Client: The target is a DUF427 domain-containing protein from Gammaproteobacteria, and the sequence used, which may be one domain of it, is MSHLCIRLINSDELLVSADAGQVQQIEGNYYIHPDCIDKDKFETSDRIYNCPVKGTSYWVDVKTKRGYLNDICWVYPDPLPDYRHIAGWYGFYPEQRKYEIEI
The starting binder, a 68-residue minibinder, is GKKLSHEELEIARKLAQKYLNEKYPDKKPSKDFSGYTEEELREAAEYVYENYYPDYEYPISVSELKGP

The predicted pose of the binder on its target:
């Protein structure tokens, strides 16, 4: 893999563009370096997921041209020690009904 | 259409673990589902959807079952 894009299915809007060094695949999910995330569009929420092995993550919403979408990805700001390498990176399911991942 | 909320997904994970315990009794339960194959988790997700949330438009994916 040399490059990854994440696009909304219905509008073709580009959400993420990342080079190989800005992507990690952990447990099947794609983790994207924070530099690839437009902070004017993506907003971290107070909704959490407690992972028994990675720690506490926060769901992240996104402002799109067609509206606001909840829970498009997640972030672990302070993961447990074995997962320090994803601290601050944005996790995306490989399959989700709202977007496609292009590699 | 309606999909499972995060609270409903937590319940779904518990129901899926119960299914897996019954169907694969020789496997040790794990909180992150790490001891099960993708196919076993798909079976569990389908079972939980069909039996507990059949009126929801969107089924449970393996990724959603496993969580972030």
């Amino acid at each position: 893999m040399s490059h990854l894009c994440i696009r909304l299915i219905n509008s073709d809007e580009l959400l993420v563009s990342a080079d190989a060094g800005q992507v990690q695949q952990i447990e099947g999910n794609y983790y994207i370096h924070p530099d690839c995330i437009d902070k004017d569009k993506f907003e971290t929420s107070d909704r959490i997921y407690n992972c028994p092995v990675k720690g506490t993550s926060y769901w992240v919403d996104v402002k799109t041209k067609r509206g606001y979408l909840n829970d498009i990805c997640w972030v672990y700001p302070d993961p447990l020690p074995d997962y320090r390498h994803i601290a601050g990176w944005y996790g995306f399911y490989p399959e989700q009904r709202k977007y496609e991942i292009e590699i | 259409g309606k999909k499972l909320s995060h609270e409903e997904l937590e319940i779904a994970r518990k129901l899926a673990q119960k299914y897996l315990n019954e169907k694969y009794p020789d496997k040790k339960p794990s909180k992150d589902f790490s001891g099960y194959t993708e196919e076993e988790l798909r079976e569990a997700a389908e079972y939980v959807y069909e039996n507990y949330y059949p009126d929801y438009e969107y089924p449970i994916s393996v990724s959603e079952l496993k969580g972030p």
Structures and binding effects alike are computed here, not measured, so every verdict is a prediction. The first candidate is Asn21Gln, in the binder's helix 1. For binding to the target, is this variant an upgrade or a downgrade?

Consultant: Neither; the prediction is a sideways move, and the starting design stays the best design so far. Asn21 has no steady contact with the target, and Gln21 finds none either. Swapping one polar amide for a slightly longer one, away from the interface, plausibly leaves binding alone.

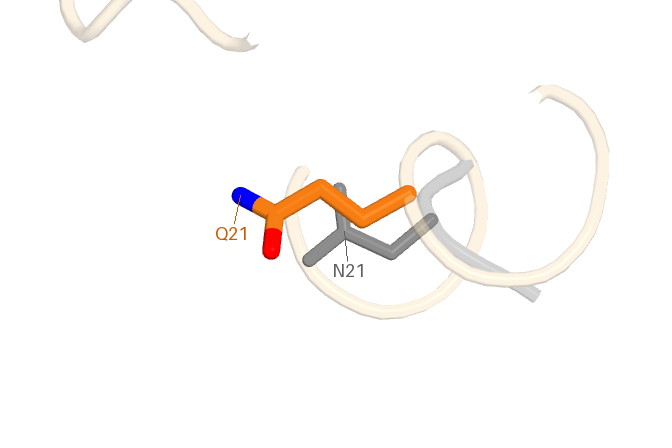
Close-up of Asn21Gln, with the old side chain in gray and the new one in orange; target residues would be blue, but none is close enough to be drawn. Dashes in these pictures mark polar contacts in a single prediction; only those that persist from model to model count as bonds in the text.

Client: Suppose Lys3Tyr, in the loop at the binder's start, were introduced. What would happen to its binding?

Consultant: Probably little change at all, by the prediction, so the starting design is kept. Lys3 places its positive charge near two more, the target's Arg97 and Lys98. Tyr3 removes that clash of like charges and rests against both residues. However, the binder's Ser63 loses its contact with the target's Tyr93, which may offset the benefit.

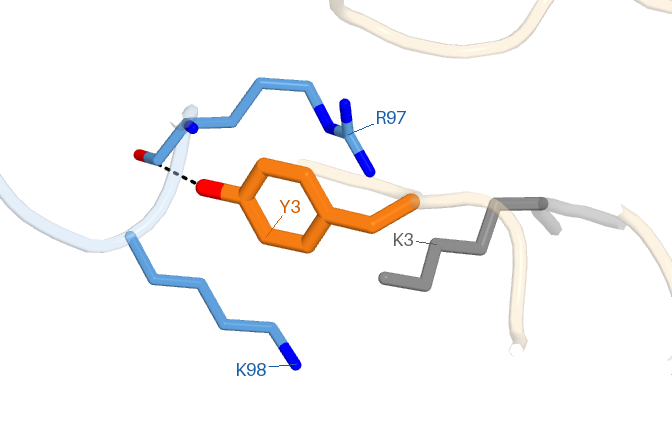
Close-up of Lys3Tyr with the target's Arg97 and Lys98.

Client: Next is His6Lys, in helix 1. Real talk, is it bad news for binding?

Consultant: Yes, predicted binding suffers, and the mutation is dropped. In the starting design His6 hydrogen-bonds to the target's Trp59 and Asp71 and lies against both. With Lys6 the model gives no reliable placement, so its new contacts can't be read. A positive charge near Asp71 might sound attractive, but it evidently doesn't make up for losing His6.

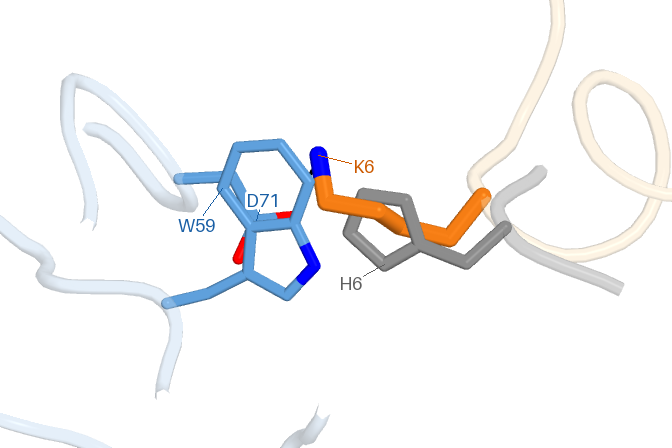
Close-up of His6Lys with the target's Trp59 and Asp71.

Client: True or false: the Arg13Met + Glu64Gln variant, with one change in helix 1 and one in helix 3, would outperform the best design so far in binding the target.

Consultant: False, it is predicted to underperform, so neither mutation is carried forward. Arg13 only grazes the target's Tyr49. Glu64 does more, touching Tyr93 and forming a salt bridge with Arg97. Gln64 has no charge to keep that bridge, a likely part of the loss, though the pair can't be separated and the new pose is uncertain.

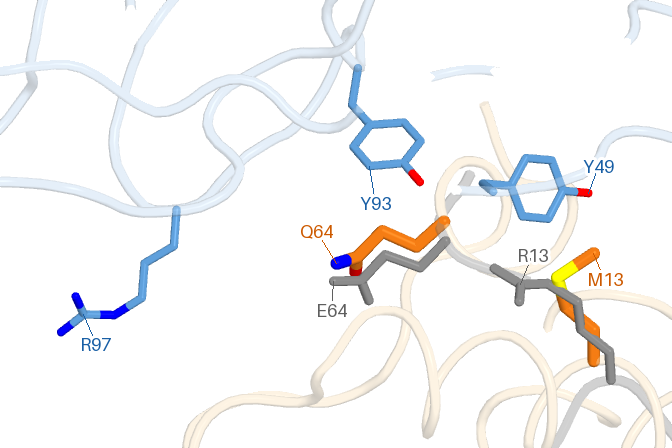
Close-up of Glu64Gln and Arg13Met with the target's Tyr49, Tyr93 and Arg97.

Client: Now Arg13Gly + Pro68Gln, the second at the binder's last residue. Where does this variant land relative to the best design so far?

Consultant: Far below it, according to the prediction, and the starting design remains the base. Pro68 sits among four aromatic target residues, Tyr49, Trp59, Trp74 and Tyr76, while its backbone hydrogen-bonds to Lys54 and Tyr76. Gln68 is polar and flexible, which plausibly suits aromatic surroundings less well. Arg13Gly changes too, so the blame stays shared, and the model is unsure of the new contacts.

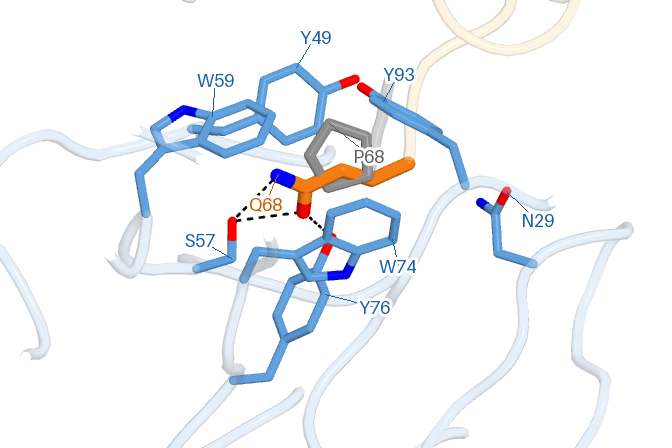
Close-up of Pro68Gln with the target's Asn29, Tyr49, Ser57, Trp59, Trp74, Tyr76 and Tyr93.

Client: Back to position 6 with His6Tyr. Is that an upgrade or a downgrade for binding?

Consultant: A downgrade, as modelled, so His6 stays. Tyr6 is aromatic like His6 and can still hydrogen-bond, yet its position against the target is not predicted with confidence. Its larger ring may fit poorly where His6 meets the target's Trp59 and Asp71.

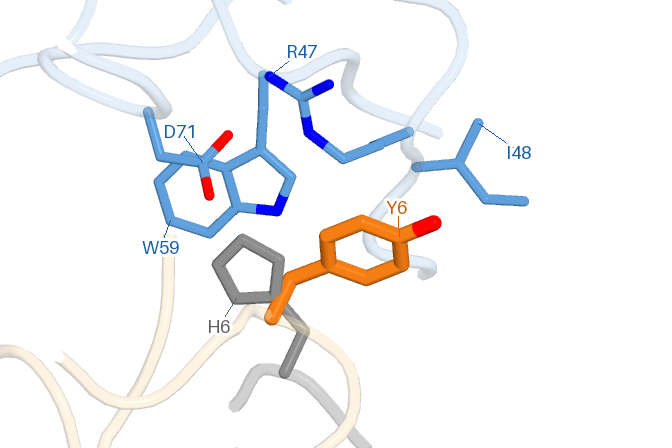
Close-up of His6Tyr with the target's Arg47, Ile48, Trp59 and Asp71.

Client: Suppose Pro68Met were introduced on its own. What would happen to binding?

Consultant: It would likely weaken by a large margin, and Pro68 is retained. This time nothing else changes, so the predicted loss belongs to position 68. Met68 is nonpolar, so greasiness alone doesn't satisfy the target's Tyr49, Trp59, Trp74 and Tyr76. Its longer, more flexible chain may be the problem, though no dependable pose shows how it sits.

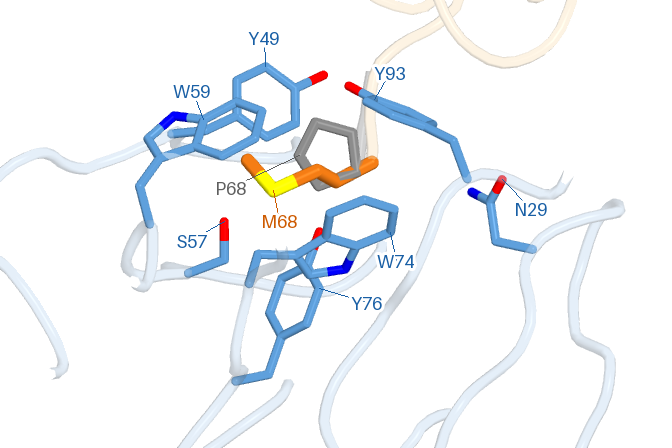
Close-up of Pro68Met with the target's Asn29, Tyr49, Ser57, Trp59, Trp74, Tyr76 and Tyr93.

Client: What about His6Asn + Glu64Met, which changes helix 1 and helix 3 together? Real talk, is it bad news for binding?

Consultant: Yes, very bad news in the prediction, and both mutations are left behind. His6 gives up its place against the target's Trp59 and Asp71, and Glu64 its charge pairing with Arg97. Asn6 is smaller and Met64 is uncharged, so each could plausibly cost something. The model can't settle either new side chain, and the joint result doesn't divide the loss.

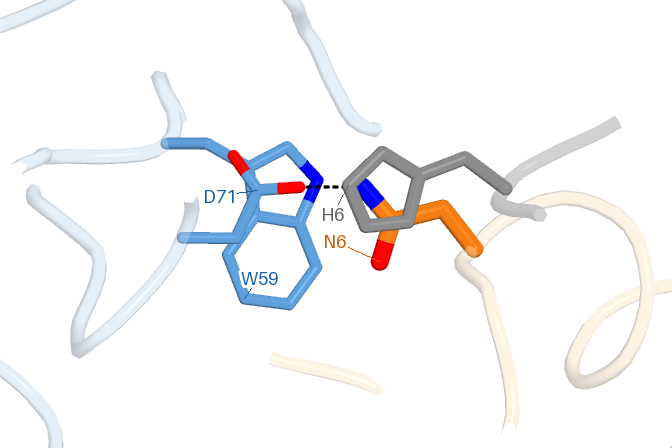
Close-up of His6Asn with the target's Trp59 and Asp71.

Client: True or false: Arg13Met + Ser63Ile, again spanning helices 1 and 3, would outperform the best design so far.

Consultant: False, it is expected to underperform, and the starting design still leads. Ser63 is a small residue lying against the target's Tyr93 and Pro94, while Arg13 has only a marginal contact with Tyr49. Ile63 is bulkier and may crowd that spot, but its pose is unreliable and Arg13Met could share the blame.

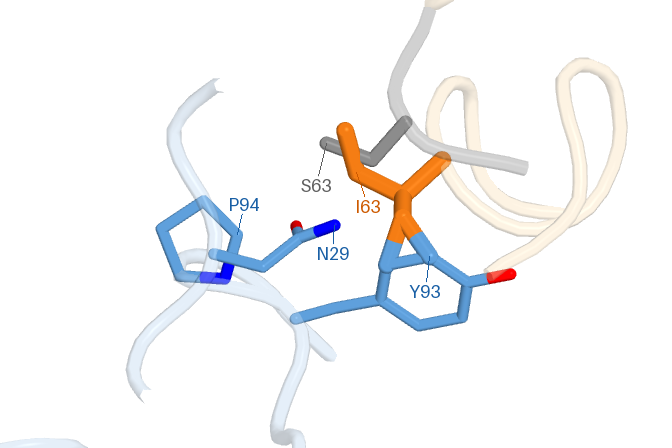
Close-up of Ser63Ile with the target's Asn29, Tyr93 and Pro94.

Client: The next pair is Glu10Ile + Asp32Glu, in helix 1 and a loop. Where does it land relative to the best design so far?

Consultant: Below it, by the prediction, so both original residues stay. Glu10 just brushes the target's Tyr49, and Asp32 rests on Val53. Glu32 keeps the negative charge but is longer, while Ile10 loses a charge altogether. Neither new contact is modelled confidently, and the contacts don't say which change matters.

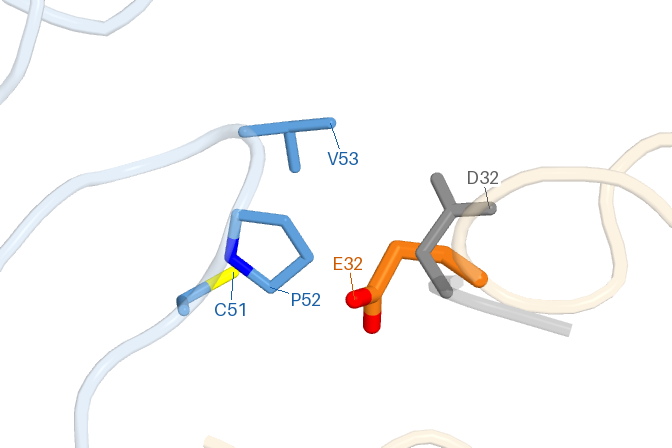
Close-up of Asp32Glu with the target's Cys51, Pro52 and Val53.

Client: Consider His6Ile + Gln17Arg, both in helix 1. Is the variant an upgrade or a downgrade for binding?

Consultant: An upgrade, by the prediction, and this pair becomes the best design so far. Ile6 gives up the hydrogen bonds of His6 but lies against the target's Arg47, Trp59 and Asp71. Its nonpolar side chain plausibly suits Trp59. Position 17 has no steady target contact before or after, though the pair alone can't prove which mutation helps. Elsewhere, Glu10 gains contact with Tyr49 and Asp32 moves from Val53 to Pro52, while Lys31 loses Pro52 and Ser63 loses Tyr93.

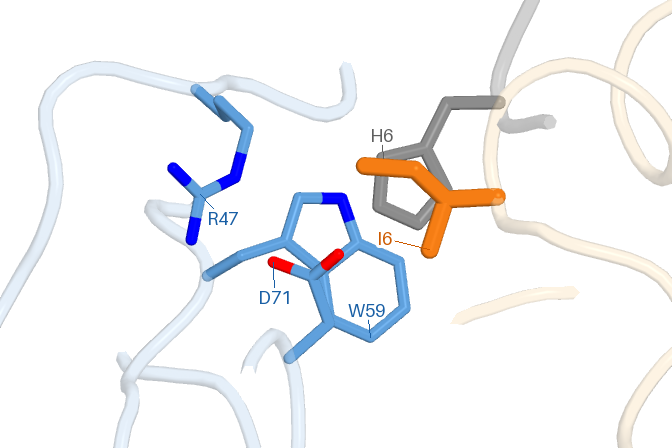
Close-up of His6Ile with the target's Arg47, Trp59 and Asp71.

Client: With Ile6 and Arg17 now in the base, suppose Lys28Val, in a loop, were introduced. What would happen to binding?

Consultant: It would probably weaken, so Lys28 stays. Neither Lys28 nor Val28 steadily touches the target, and the binder's Lys31 even gains a contact with Pro52. The contacts don't explain this predicted loss.

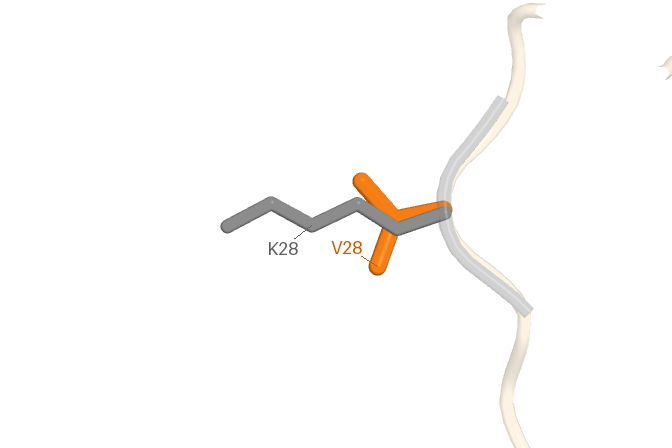
Close-up of Lys28Val, with no target residue close enough to be drawn.

Client: Now Ser61Val + Glu64Asp, in a loop and helix 3. Real talk, is it bad news for binding?

Consultant: Yes, predicted binding drops sharply, and neither mutation is kept. Ser61 only skims the target's Glu95, while Glu64 lies against Tyr93. Asp64 keeps the negative charge on a shorter side chain, so it may not reach as well. The new pose is not trustworthy, and Ser61Val may contribute.

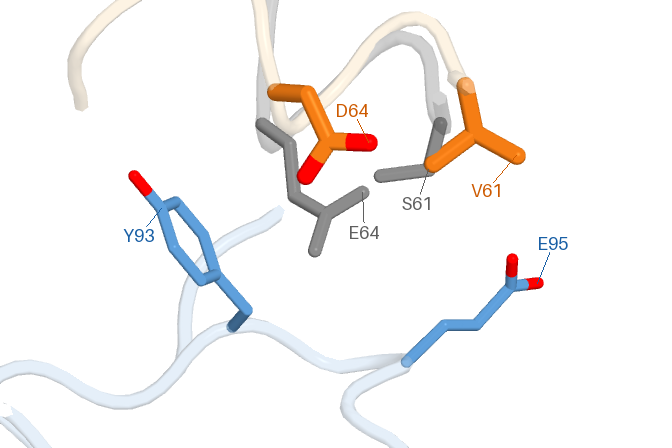
Close-up of Glu64Asp and Ser61Val, laid onto the earlier design's pose, with the target's Tyr93 and Glu95.

Client: Lys3Tyr returns, this time on the base carrying Ile6 and Arg17. True or false: it would outperform the best design so far.

Consultant: True, it is predicted to outperform it by a wide margin, and it becomes the new base. Lys3 touches the target's Arg97; Tyr3 touches both Arg97 and Lys98 without adding another positive charge. The backbone of the binder's Pro59 also gains a hydrogen bond to Arg97, though Asp32 loses Pro52. The same mutation makes little difference in the starting design, so its value appears to depend on the surrounding binder.

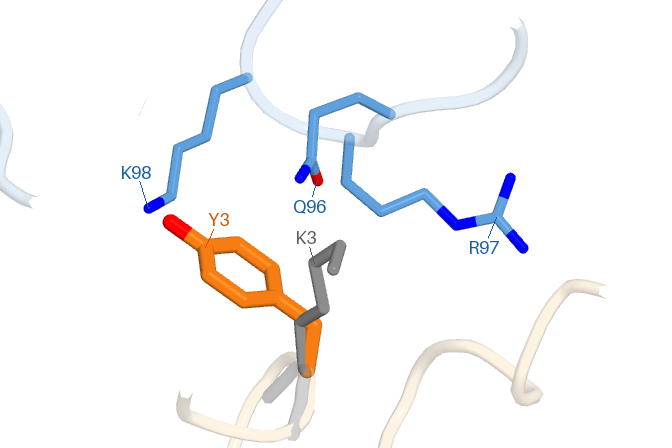
Close-up of Lys3Tyr with the target's Gln96, Arg97 and Lys98.

Client: Tyr3Lys + Tyr58Glu restores the old residue 3 and changes a loop tyrosine. Where does it land relative to the best design so far?

Consultant: Far below it, in the prediction, so both tyrosines stay. Tyr3 lies against the target's Arg97 and Lys98, and Tyr58 against Arg97. Glu58 offers a charge opposite to Arg97, yet that doesn't rescue the pair. Restoring Lys3 likely brings back charge repulsion, but the separate costs are unknown and the new contacts are unclear.

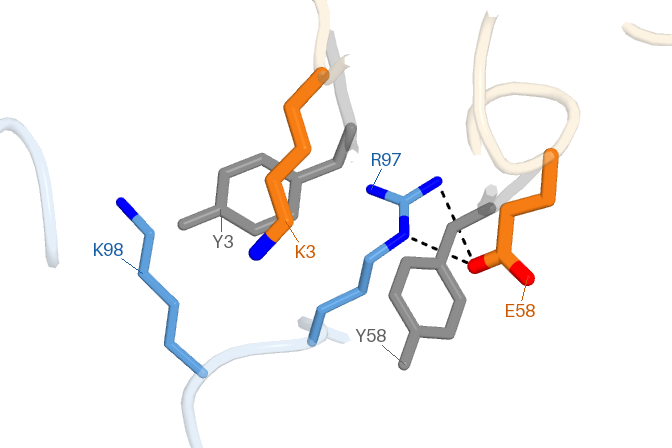
Close-up of Tyr3Lys and Tyr58Glu with the target's Arg97 and Lys98.

Client: Take Tyr58Asn alone. For binding, is it an upgrade or a downgrade?

Consultant: A steep downgrade, as predicted, and Tyr58 is kept. Asn58 still touches the target's Arg97 and even adds a hydrogen bond to it. But the nearby backbone hydrogen bond from Pro59 to Arg97 disappears, and Asn lacks the broad aromatic ring of Tyr. That loss of aromatic surface may outweigh the new polar contact.

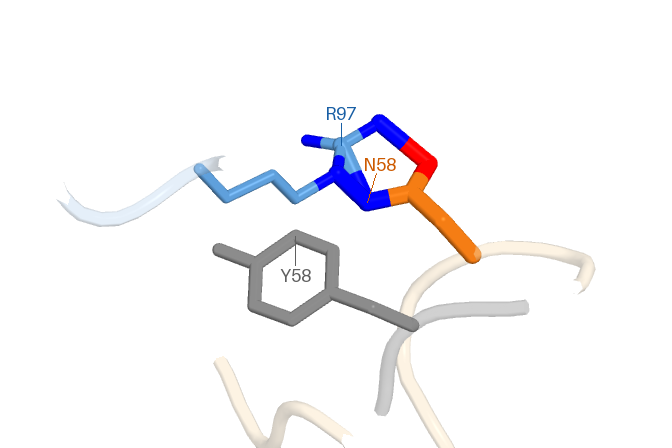
Close-up of Tyr58Asn with the target's Arg97.

Client: Suppose Ile6Phe were introduced in helix 1. What would happen to binding?

Consultant: It would likely weaken greatly, so Ile6 stays. Phe6 keeps contact with the target's Arg47 and Trp59 but loses Asp71. It is nonpolar like Ile6 but larger, so its bulk may be a poor match for this spot.

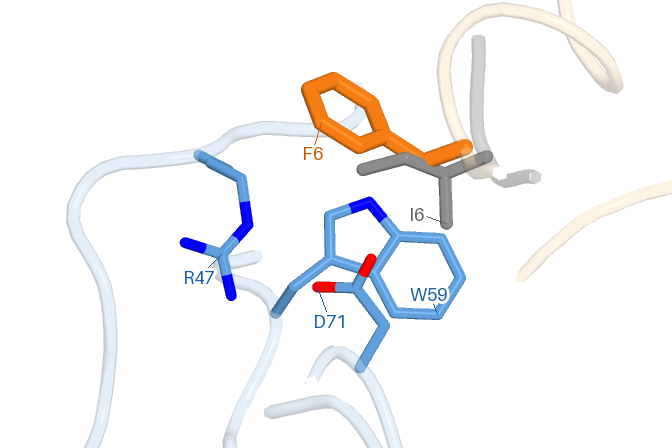
Close-up of Ile6Phe with the target's Arg47, Trp59 and Asp71.

Client: And Ile6Val, a trim in the other direction? Real talk, is it bad news for binding?

Consultant: Yes, predicted binding suffers, though less severely than with Phe6, and Ile6 is kept. Val6 still meets the target's Trp59 and Asp71 but loses Arg47. Being slightly smaller, it probably covers less of the surface.

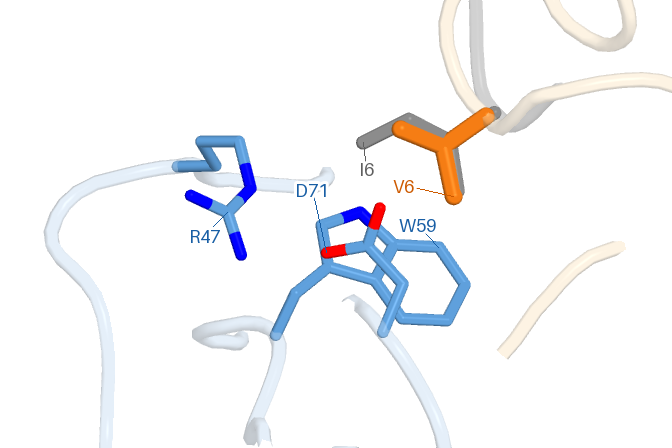
Close-up of Ile6Val with the target's Arg47, Trp59 and Asp71.

Client: Which design comes out best overall, and what does this target want from a binder?

Consultant: The best is the one carrying Lys3Tyr, His6Ile and Gln17Arg, predicted to bind far better than the start: GKYLSIEELEIARKLARKYLNEKYPDKKPSKDFSGYTEEELREAAEYVYENYYPDYEYPISVSELKGP

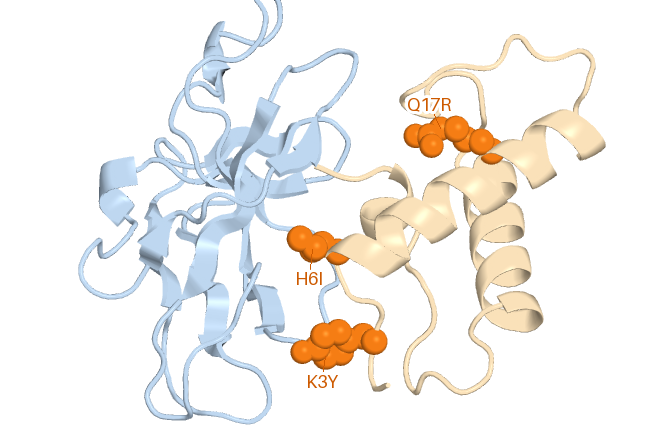
The whole final complex, with the target in pale blue, the binder in pale orange and the side chains that differ from the start as orange spheres.

Consultant: The predictions favor a medium-sized, nonpolar side chain at position 6, against the target's Arg47, Trp59 and Asp71. Ile does best there; Val falls short and Phe falls much further. Near the target's positive Arg97 and Lys98, they favor tyrosines at 3 and 58 and advise against a lysine at 3, although the benefit of Tyr3 depends on the rest of the binder.

At the end of the chain, Pro68 looks worth preserving among the target's Tyr49, Trp59, Trp74 and Tyr76, since Met alone is costly there. Keeping Glu64 by Tyr93 and small Ser63 by Pro94 is the cautious choice, but their replacements are tested only in pairs, so that advice is less certain. The role of Arg17 is also unresolved. Finally, a residue without target contact isn't automatically free to change: Asn21Gln looks neutral, whereas Lys28Val carries a predicted cost that the contacts leave unexplained.